Side-chain swaps in a minibinder against a bacterial phosphoribosyltransferase domain-containing protein

The target is a phosphoribosyltransferase domain-containing protein from bacteria.

Target sequence: MTAYHADSSELSDKEILTWNDFAVMSRELAQEIADSGFNPEVLIGVARGGMIPAGALTYSLGVKLTDAINVEFYTDVEATLPDPVLLAPMLDIDSIRGKRVLVVDDVVDSGRTLALVLELLTKFGAEVRSAVIYEKPTTSVKPDFVWKSTSKWIVFPWSAQPPVAPDK

Starting binder sequence: NKRKRKQRLLIVFPKGDKTYIFYAVITIDDDGDFDYDLEYFDPDGDDDEERERLFEYAKEVVERWVRELIEEENQ

Computed backbone of the complex, before any changes:
Amino acid sequence: MTAYHADSSELSDKEILTWNDFAVMSRELAQEIADSGFNPEVLIGVARGGMIPAGALTYSLGVKLTDAINVEFYTDVEATLPDPVLLAPMLDIDSIRGKRVLVVDDVVDSGRTLALVLELLTKFGAEVRSAVIYEKPTTSVKPDFVWKSTSKWIVFPWSAQPPVAPDK
Amino acid sequence: NKRKRKQRLLIVFPKGDKTYIFYAVITIDDDGDFDYDLEYFDPDGDDDEERERLFEYAKEVVERWVRELIEEENQ
Repeated sequence: MTAYHADSSELSDKEILTWNDFAVMSRELAQEIADSGFNPEVLIGVARGGMIPAGALTYSLGVKLTDAINVEFYTDVEATLPDPVLLAPMLDIDSIRGKRVLVVDDVVDSGRTLALVLELLTKFGAEVRSAVIYEKPTTSVKPDFVWKSTSKWIVFPWSAQPPVAPDK
Repeated sequence: NKRKRKQRLLIVFPKGDKTYIFYAVITIDDDGDFDYDLEYFDPDGDDDEERERLFEYAKEVVERWVRELIEEENQ
């Protein structure tokens, strides 16, 4: 007698990353980066979601120099002025000149923010590569290192629950 | 005895096929006074009226950004 089996994960419209999945992912992604021979000297996380995998990767790859870049889309009230994008690195941006820099994000969708960051760091004289947990098929930027490709809505473990509130 | 710190800001205007990039290094003291240097990042690029216009606007963006940062720190 042959029993029918269906996997309920195939019925979900979401890609769910648990903290246990993150532990496996971070080691696998680090191994992929190490096997490439790139040997980054600096890791930079694209805030906020990129900071968490960057933090894991800096330990797994043994890279001591780390930074985060906050990207802010500045909306001015003046309708005729263009809206700038503001990037606030913590490091002196000239300090990356001649260094191998790995830019880390959690997901790349359109790729616009990642492309901008990579372009800017290259113009400051860095040799850049990118690593992401997920890429969407819609991306115009192909990351150098990717753990998984998905078209689904992604649920990350660090944002699966609402912010905490004080007990009272 | 004033202590000084630096903040760094890239101001990027994507406009058509061209991207205008300005780089600010801002020095802030404990009293909330500040100064900054602002420069075009791509100094070999062509001069044009749009870059000059955006440079003047970038000054306003930096100054507003810094004042907002300082105001939040004074809470």

None of these binders has been made or assayed, so all structures and effects on binding are predictions.

The first mutant is I11V, in the binder's first strand, where Ile11 rests against target Leu86. Predicted binding is essentially unchanged from the parent, meaning the best design so far, here the starting sequence. Val11 still reaches target Leu86, which suggests that the extra methyl group of isoleucine is dispensable. Swaps are carried forward only when a mutant improves on the parent, so this one is dropped.

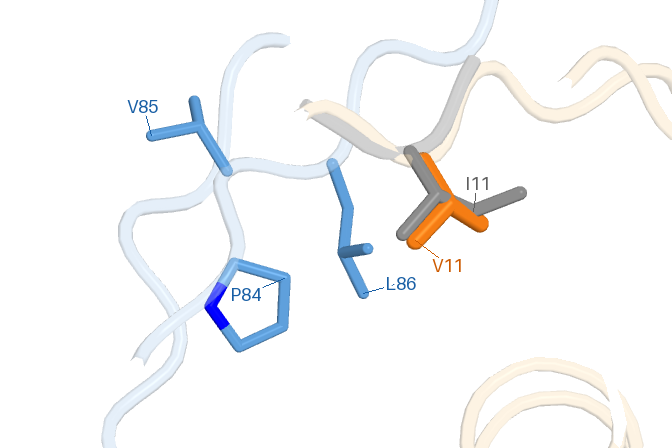
I11V beside target Pro84, Val85 and Leu86, with the old side chain in gray, the new one in orange and target residues in blue. In every panel, a dashed line is a polar contact in that particular model; the discussion ignores those that don't recur across predictions.

F41L/R53M alters binder Phe41, a loop residue lying against target Lys123 and Phe124, and binder Arg53, a helix residue that grazes target Thr80, Leu81 and Pro82. The pair leaves predicted binding about the same. Leu41 keeps only the contact with target Phe124, and Met53 has no steady partner, so neither original side chain appears essential.

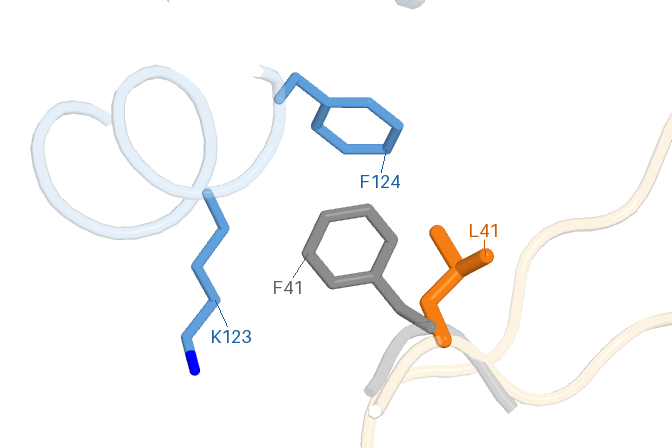
F41L, with target Lys123 and Phe124.

L10M/F41Y changes the same loop position together with binder Leu10, which forms a backbone hydrogen bond with target Leu87 and touches both that residue and target Phe124. Again, predicted binding holds level. Met10 preserves these contacts, while Tyr41 stays on target Phe124 and hydrogen-bonds to the backbone of target Lys123. Both swaps are conservative, and the added bond may do little more than replace one to water.

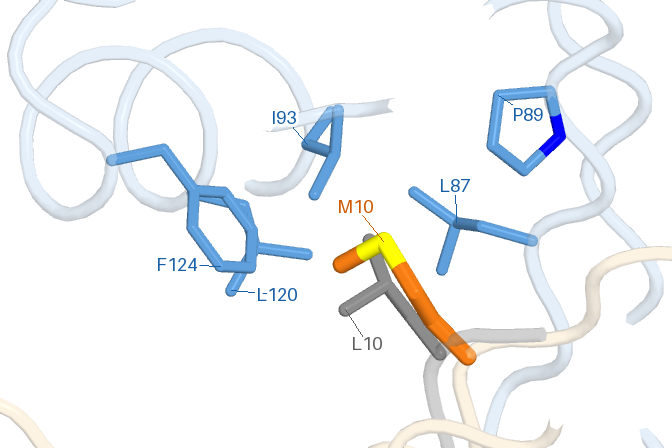
L10M among target Leu87, Pro89, Ile93, Leu120 and Phe124.

In V61G, the residue replaced is Val61 of the binder helix, which sits against target Tyr74 and Leu86. Predicted binding is weaker, and the mutant cannot be placed reliably on the target. Glycine removes the nonpolar side chain and tends to destabilize helices, and either effect could account for the loss.

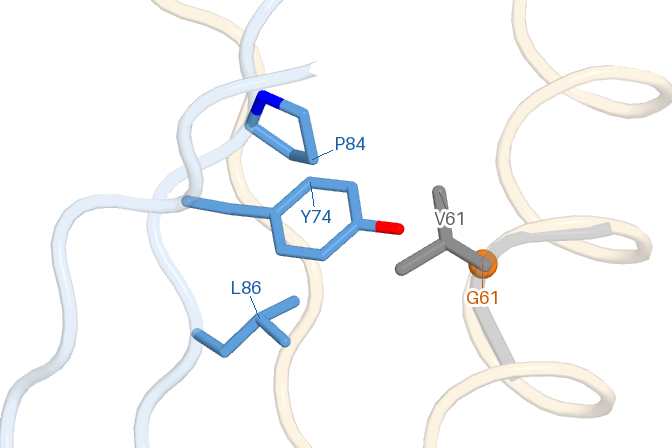
V61G, with target Tyr74, Pro84 and Leu86.

F41D puts an acid in place of the binder ring that meets target Lys123 and Phe124. There is no appreciable change in predicted binding. Asp41 makes no lasting contact, while elsewhere binder Pro14 meets target Val85 and binder Trp65 hydrogen-bonds to target Glu72. Either these gains compensate or the loop contact contributes little in this parent.

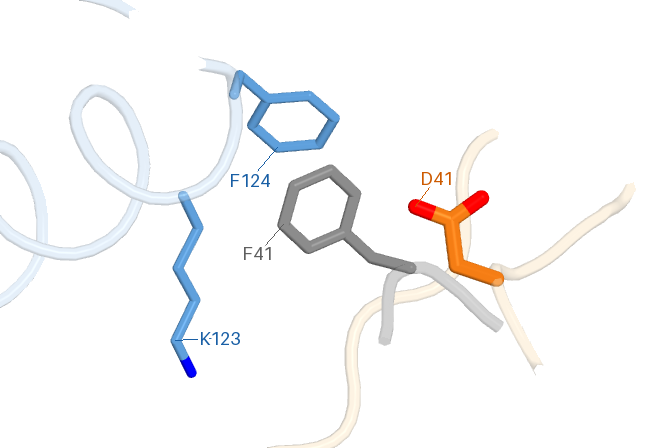
F41D beside target Lys123 and Phe124.

L10R/F13V changes two residues of the binder's first strand: Leu10, which touches target Leu87 and Phe124, and Phe13, which lies over target Pro82 and Pro84. Predicted binding is much weaker. No dependable model of the complex emerges. A charge in a nonpolar patch and the loss of a ring against two prolines are both plausible causes, and this mutant cannot separate them.

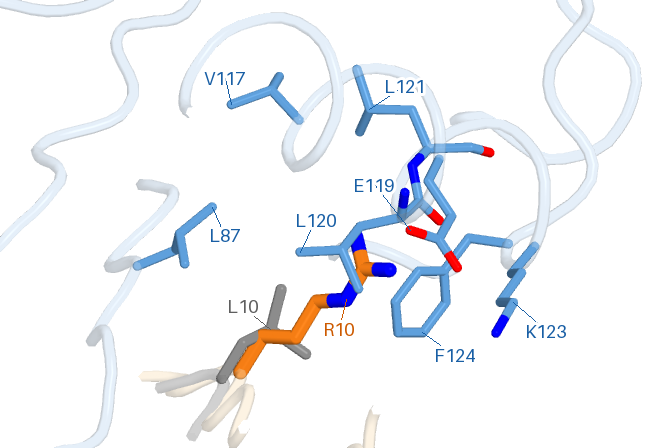
L10R laid onto the parent's pose, with target Leu87, Val117, Glu119, Leu120, Leu121, Lys123 and Phe124.

F13W/R53H replaces binder Phe13, on those same prolines, and binder Arg53, at the fringe of the target's Thr80 to Pro82 stretch. Mutant and parent are comparable in predicted binding. Trp13 covers both prolines and hydrogen-bonds to the backbone of target Pro82. His53 meets target Leu81, but binder Leu54 loses target Pro82. Position 13 seems to accept a larger aromatic ring, although the pair brings no net gain.

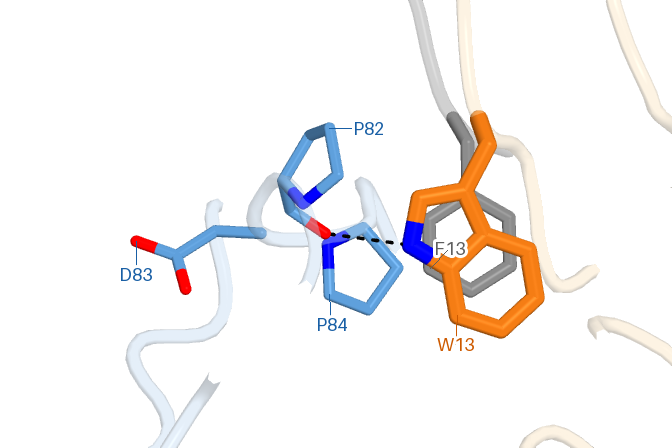
F13W, with target Pro82, Asp83 and Pro84.

P14K/F41I involves binder Pro14, which only brushes target Asp83, and binder Phe41, next to target Lys123 and Phe124. Predicted binding stays about where it was. Lys14 forms a salt bridge with target Glu119 and Ile41 retains target Phe124, while binder Val61 loses target Tyr74. Surface salt bridges often yield little because both charges are already well hydrated, which may apply here.

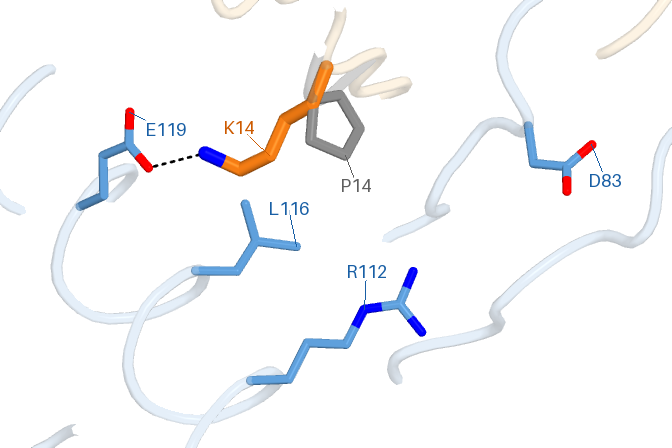
P14K near target Asp83, Arg112, Leu116 and Glu119.

R8Y/R53L replaces two binder arginines: Arg8, in the first strand against target Leu91 and Asp92, and the lightly engaged Arg53. Predicted binding is much stronger, and this mutant becomes the parent. Tyr8 lies along target Pro89, Met90, Leu91 and Asp92, whereas Leu53 has no steady partner. In addition, binder Leu9 meets target Ala88 and binder Tyr23 hydrogen-bonds to target Asp92. A rigid ring covering this largely nonpolar stretch is the likelier explanation, though a contribution from leucine in the helix cannot be excluded.

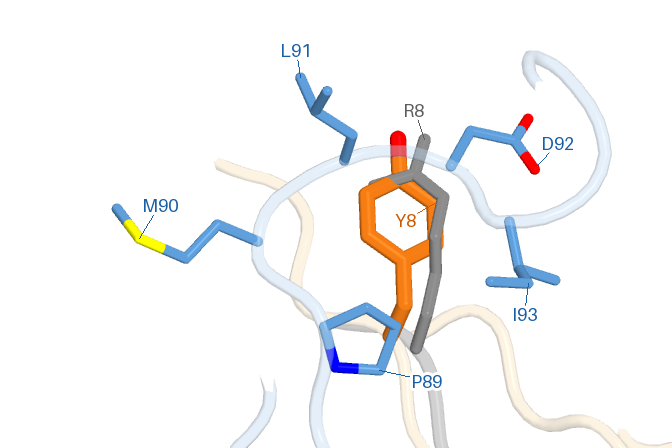
R8Y, with target Pro89, Met90, Leu91, Asp92 and Ile93.

In V12L/R64H, the old binder Val12 pairs with the backbone of target Val85 and touches target Leu120. Binder Arg64 rests on and hydrogen-bonds to target Tyr74, and forms a salt bridge with target Asp76. The result is weaker predicted binding. Leu12 keeps the backbone pairing but now touches target Leu87 and Leu116, and His64 scarcely reaches target Tyr74. Histidine is probably too short and too weakly charged to stand in for arginine, although the added bulk at position 12 may also matter.

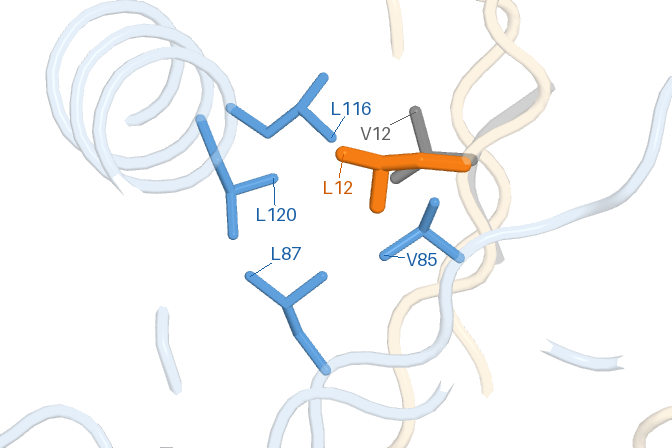
V12L among target Val85, Leu87, Leu116 and Leu120.

L10A shortens binder Leu10, which in this parent touches target Leu87, Ile93 and Phe124. Predicted binding is stronger, and the swap is carried forward. Ala10 keeps the backbone bond to target Leu87 and touches target Leu120. Binder Val12 shifts from target Leu120 to Leu87, and binder Thr19 gains a hydrogen bond to target Glu119. Since methionine brought no gain here in an earlier pair, a small side chain may let the binder's sheet settle better against the target helix.

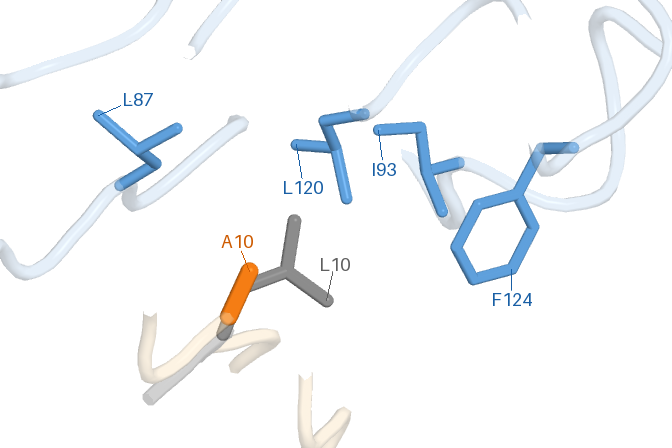
L10A, with target Leu87, Ile93, Leu120 and Phe124.

Y8R/D33N restores arginine in place of binder Tyr8, which spans target Pro89 to Asp92, and changes binder Asp33, a third-strand residue with no regular target contact. Predicted binding becomes much weaker. Arg8 hydrogen-bonds to the backbone of target Met90 but lies against only target Leu91 and Asp92, and binder Tyr23 loses its hydrogen bonds to target Asp92 and Ile93. Asn33 remains unengaged, so the result points to the ring at position 8 without strictly isolating it.

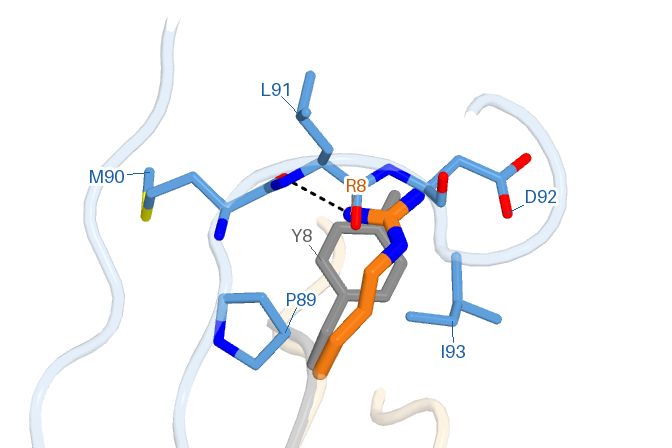
Y8R beside target Pro89, Met90, Leu91, Asp92 and Ile93.

A10P replaces binder Ala10, which pairs with the backbone of target Leu87 and touches target Leu120. This single swap makes predicted binding much weaker and leaves the binder's placement uncertain. Proline has no amide hydrogen and fits poorly within a strand, so it probably disrupts the pairing between the two proteins.

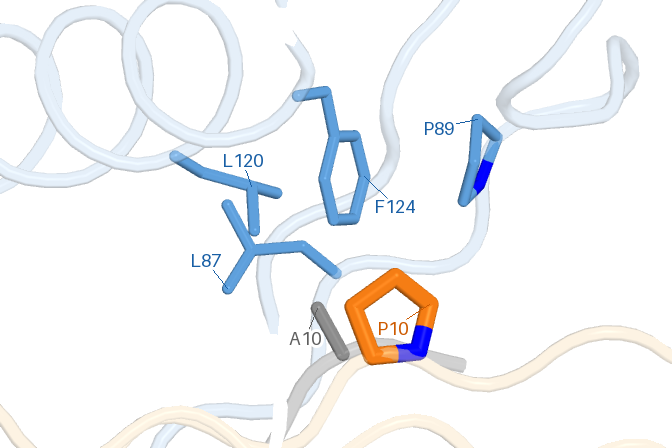
A10P, with target Leu87, Pro89, Leu120 and Phe124.

I21D/P43E changes binder Ile21, in the second strand against target Leu120 and Lys123, and binder Pro43, a loop residue without a steady partner. Predicted binding is much weaker here too, with no trustworthy bound arrangement. Asp21 would put a carboxylate against target Leu120 and near target Glu119, which is likely to be costly. Losing the proline could also loosen the binder's loop.

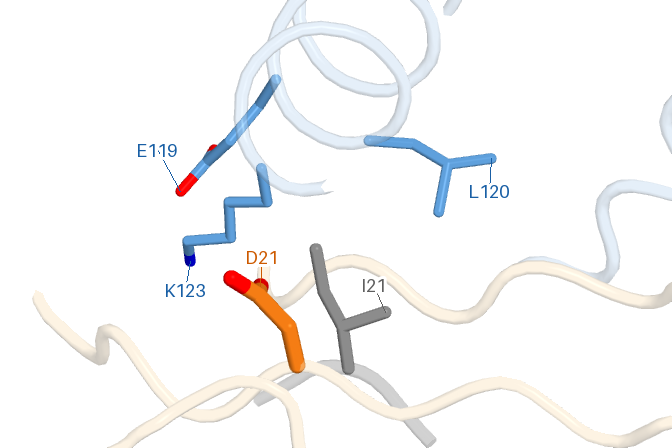
I21D laid onto the parent's pose, with target Glu119, Leu120 and Lys123.

Y8H/L53E exchanges binder Tyr8, along target Pro89 to Asp92, and binder Leu53, which in the current parent touches target Leu81. Much weaker predicted binding follows, and the complex is too uncertain for contacts to be read. Histidine is a smaller, more polar ring, and glutamate would bring a charge next to a leucine, so nonpolar packing may suffer at either site.

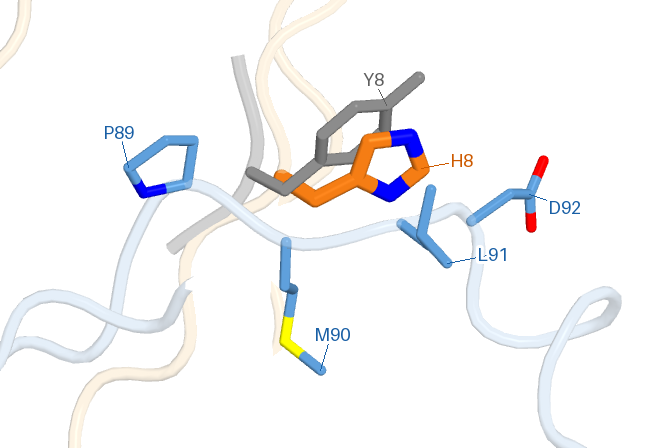
Y8H, with target Pro89, Met90, Leu91 and Asp92.

R51V alters Arg51, a residue of the binder helix with no consistent target contact. Predicted binding is practically unaffected. Val51 does not engage the target either, as expected for a position outside the interface.

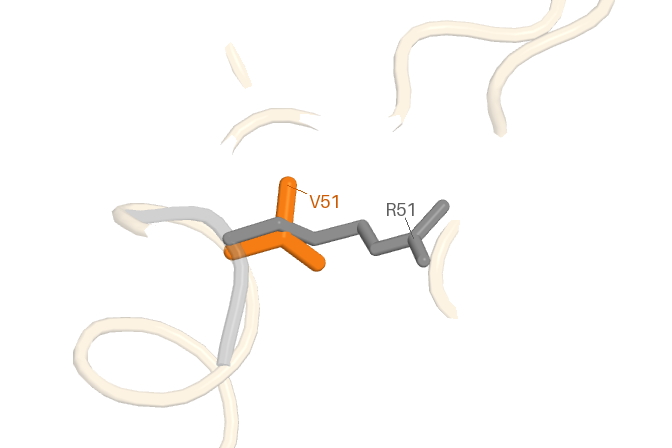
R51V, with no target residue close enough to be drawn.

T19K/V61Y replaces binder Thr19, hydrogen-bonded from the second strand to target Glu119, and binder Val61, against target Tyr74 and Leu86. For this pair, predicted binding is much weaker. Lys19 touches target Leu116 and forms a salt bridge with target Glu119. Tyr61 reaches target Tyr74, Asp76, Leu81 and Pro84, with hydrogen bonds to target Asp76 and the backbone of target Pro82. However, binder Leu54 loses target Pro82, and binder Trp65 loses target Glu72 and Leu86. The large ring may wedge the helix out of position despite its own new contacts, though Lys19 could share the responsibility.

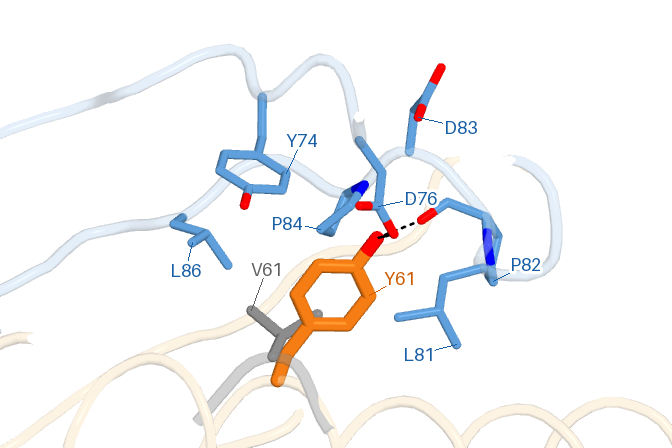
V61Y among target Tyr74, Asp76, Leu81, Pro82, Asp83, Pro84 and Leu86.

K15Y/F41I changes binder Lys15, a first-strand residue with no steady partner, and binder Phe41, which now touches only target Phe124. Predicted binding is stronger, and both swaps are kept. Tyr15 lies against target Pro82, and Ile41 meets target Lys123 and Phe124. Binder Thr19 adds a hydrogen bond to target Lys123, binder Ile21 trades target Lys123 for Glu119, and binder Tyr57 reaches target Tyr74. Earlier mutants at position 41, including one with isoleucine, were neutral, so the new ring against a proline is the likelier cause, but it is not examined alone.

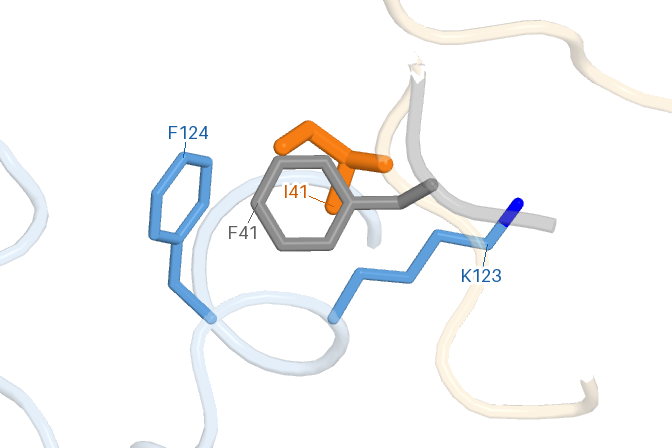
F41I, with target Lys123 and Phe124.

This mutant is the best design overall. It carries R8Y/L10A/K15Y/F41I/R53L, its interface is modelled with confidence, and its predicted binding is much stronger than that of the starting binder.

Final binder sequence: NKRKRKQYLAIVFPYGDKTYIFYAVITIDDDGDFDYDLEYIDPDGDDDEERELLFEYAKEVVERWVRELIEEENQ

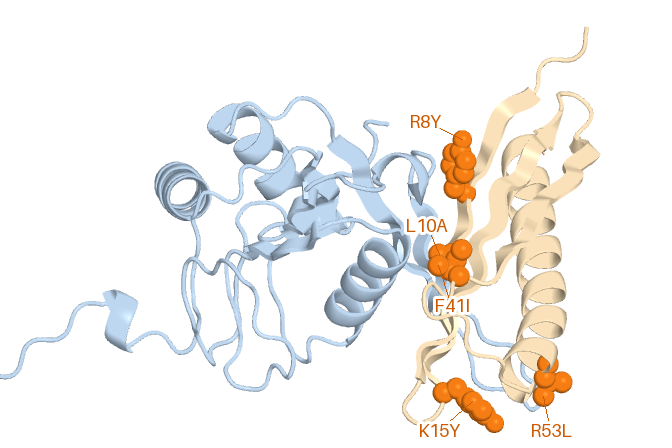
The whole final complex, with the target in pale blue, the binder in pale orange and side chains that differ from the start as orange spheres.

Against this target, the predictions favor a binder strand whose positions 10 and 12 pair with the backbones of target Leu87 and Val85. Alanine is preferred to leucine at position 10, and valine serves at 12. Aromatic rings flank this pairing, with binder Tyr8 along target Pro89 to Asp92, phenylalanine or tryptophan at 13 over target Pro82 and Pro84, and probably binder Tyr15 on target Pro82, although the evidence for each comes from paired swaps. In the second strand, the favored design places Thr19 and a nonpolar Ile21 against the target helix at Glu119 and Leu120, and binder Tyr23 hydrogen-bonds to target Asp92 and the backbone of target Ile93.

On the binder helix, the predictions favor a compact nonpolar residue at 61 against target Tyr74 and Leu86, supported by binder Arg64 reaching target Asp76 and binder Trp65 on target Leu86. Binder positions 41 and 51 appear tolerant, as does 53 for the uncharged replacements tried. The swaps to avoid are proline at 10 and glycine at 61 and, on the less direct evidence of pairs, arginine or histidine at 8, a charge at 10 or 21, valine at 13, a bulky ring at 61 and histidine at 64. Added hydrogen bonds and salt bridges do not reliably strengthen predicted binding, which seems to depend more on intact strand pairing and nonpolar side chains of fitting size.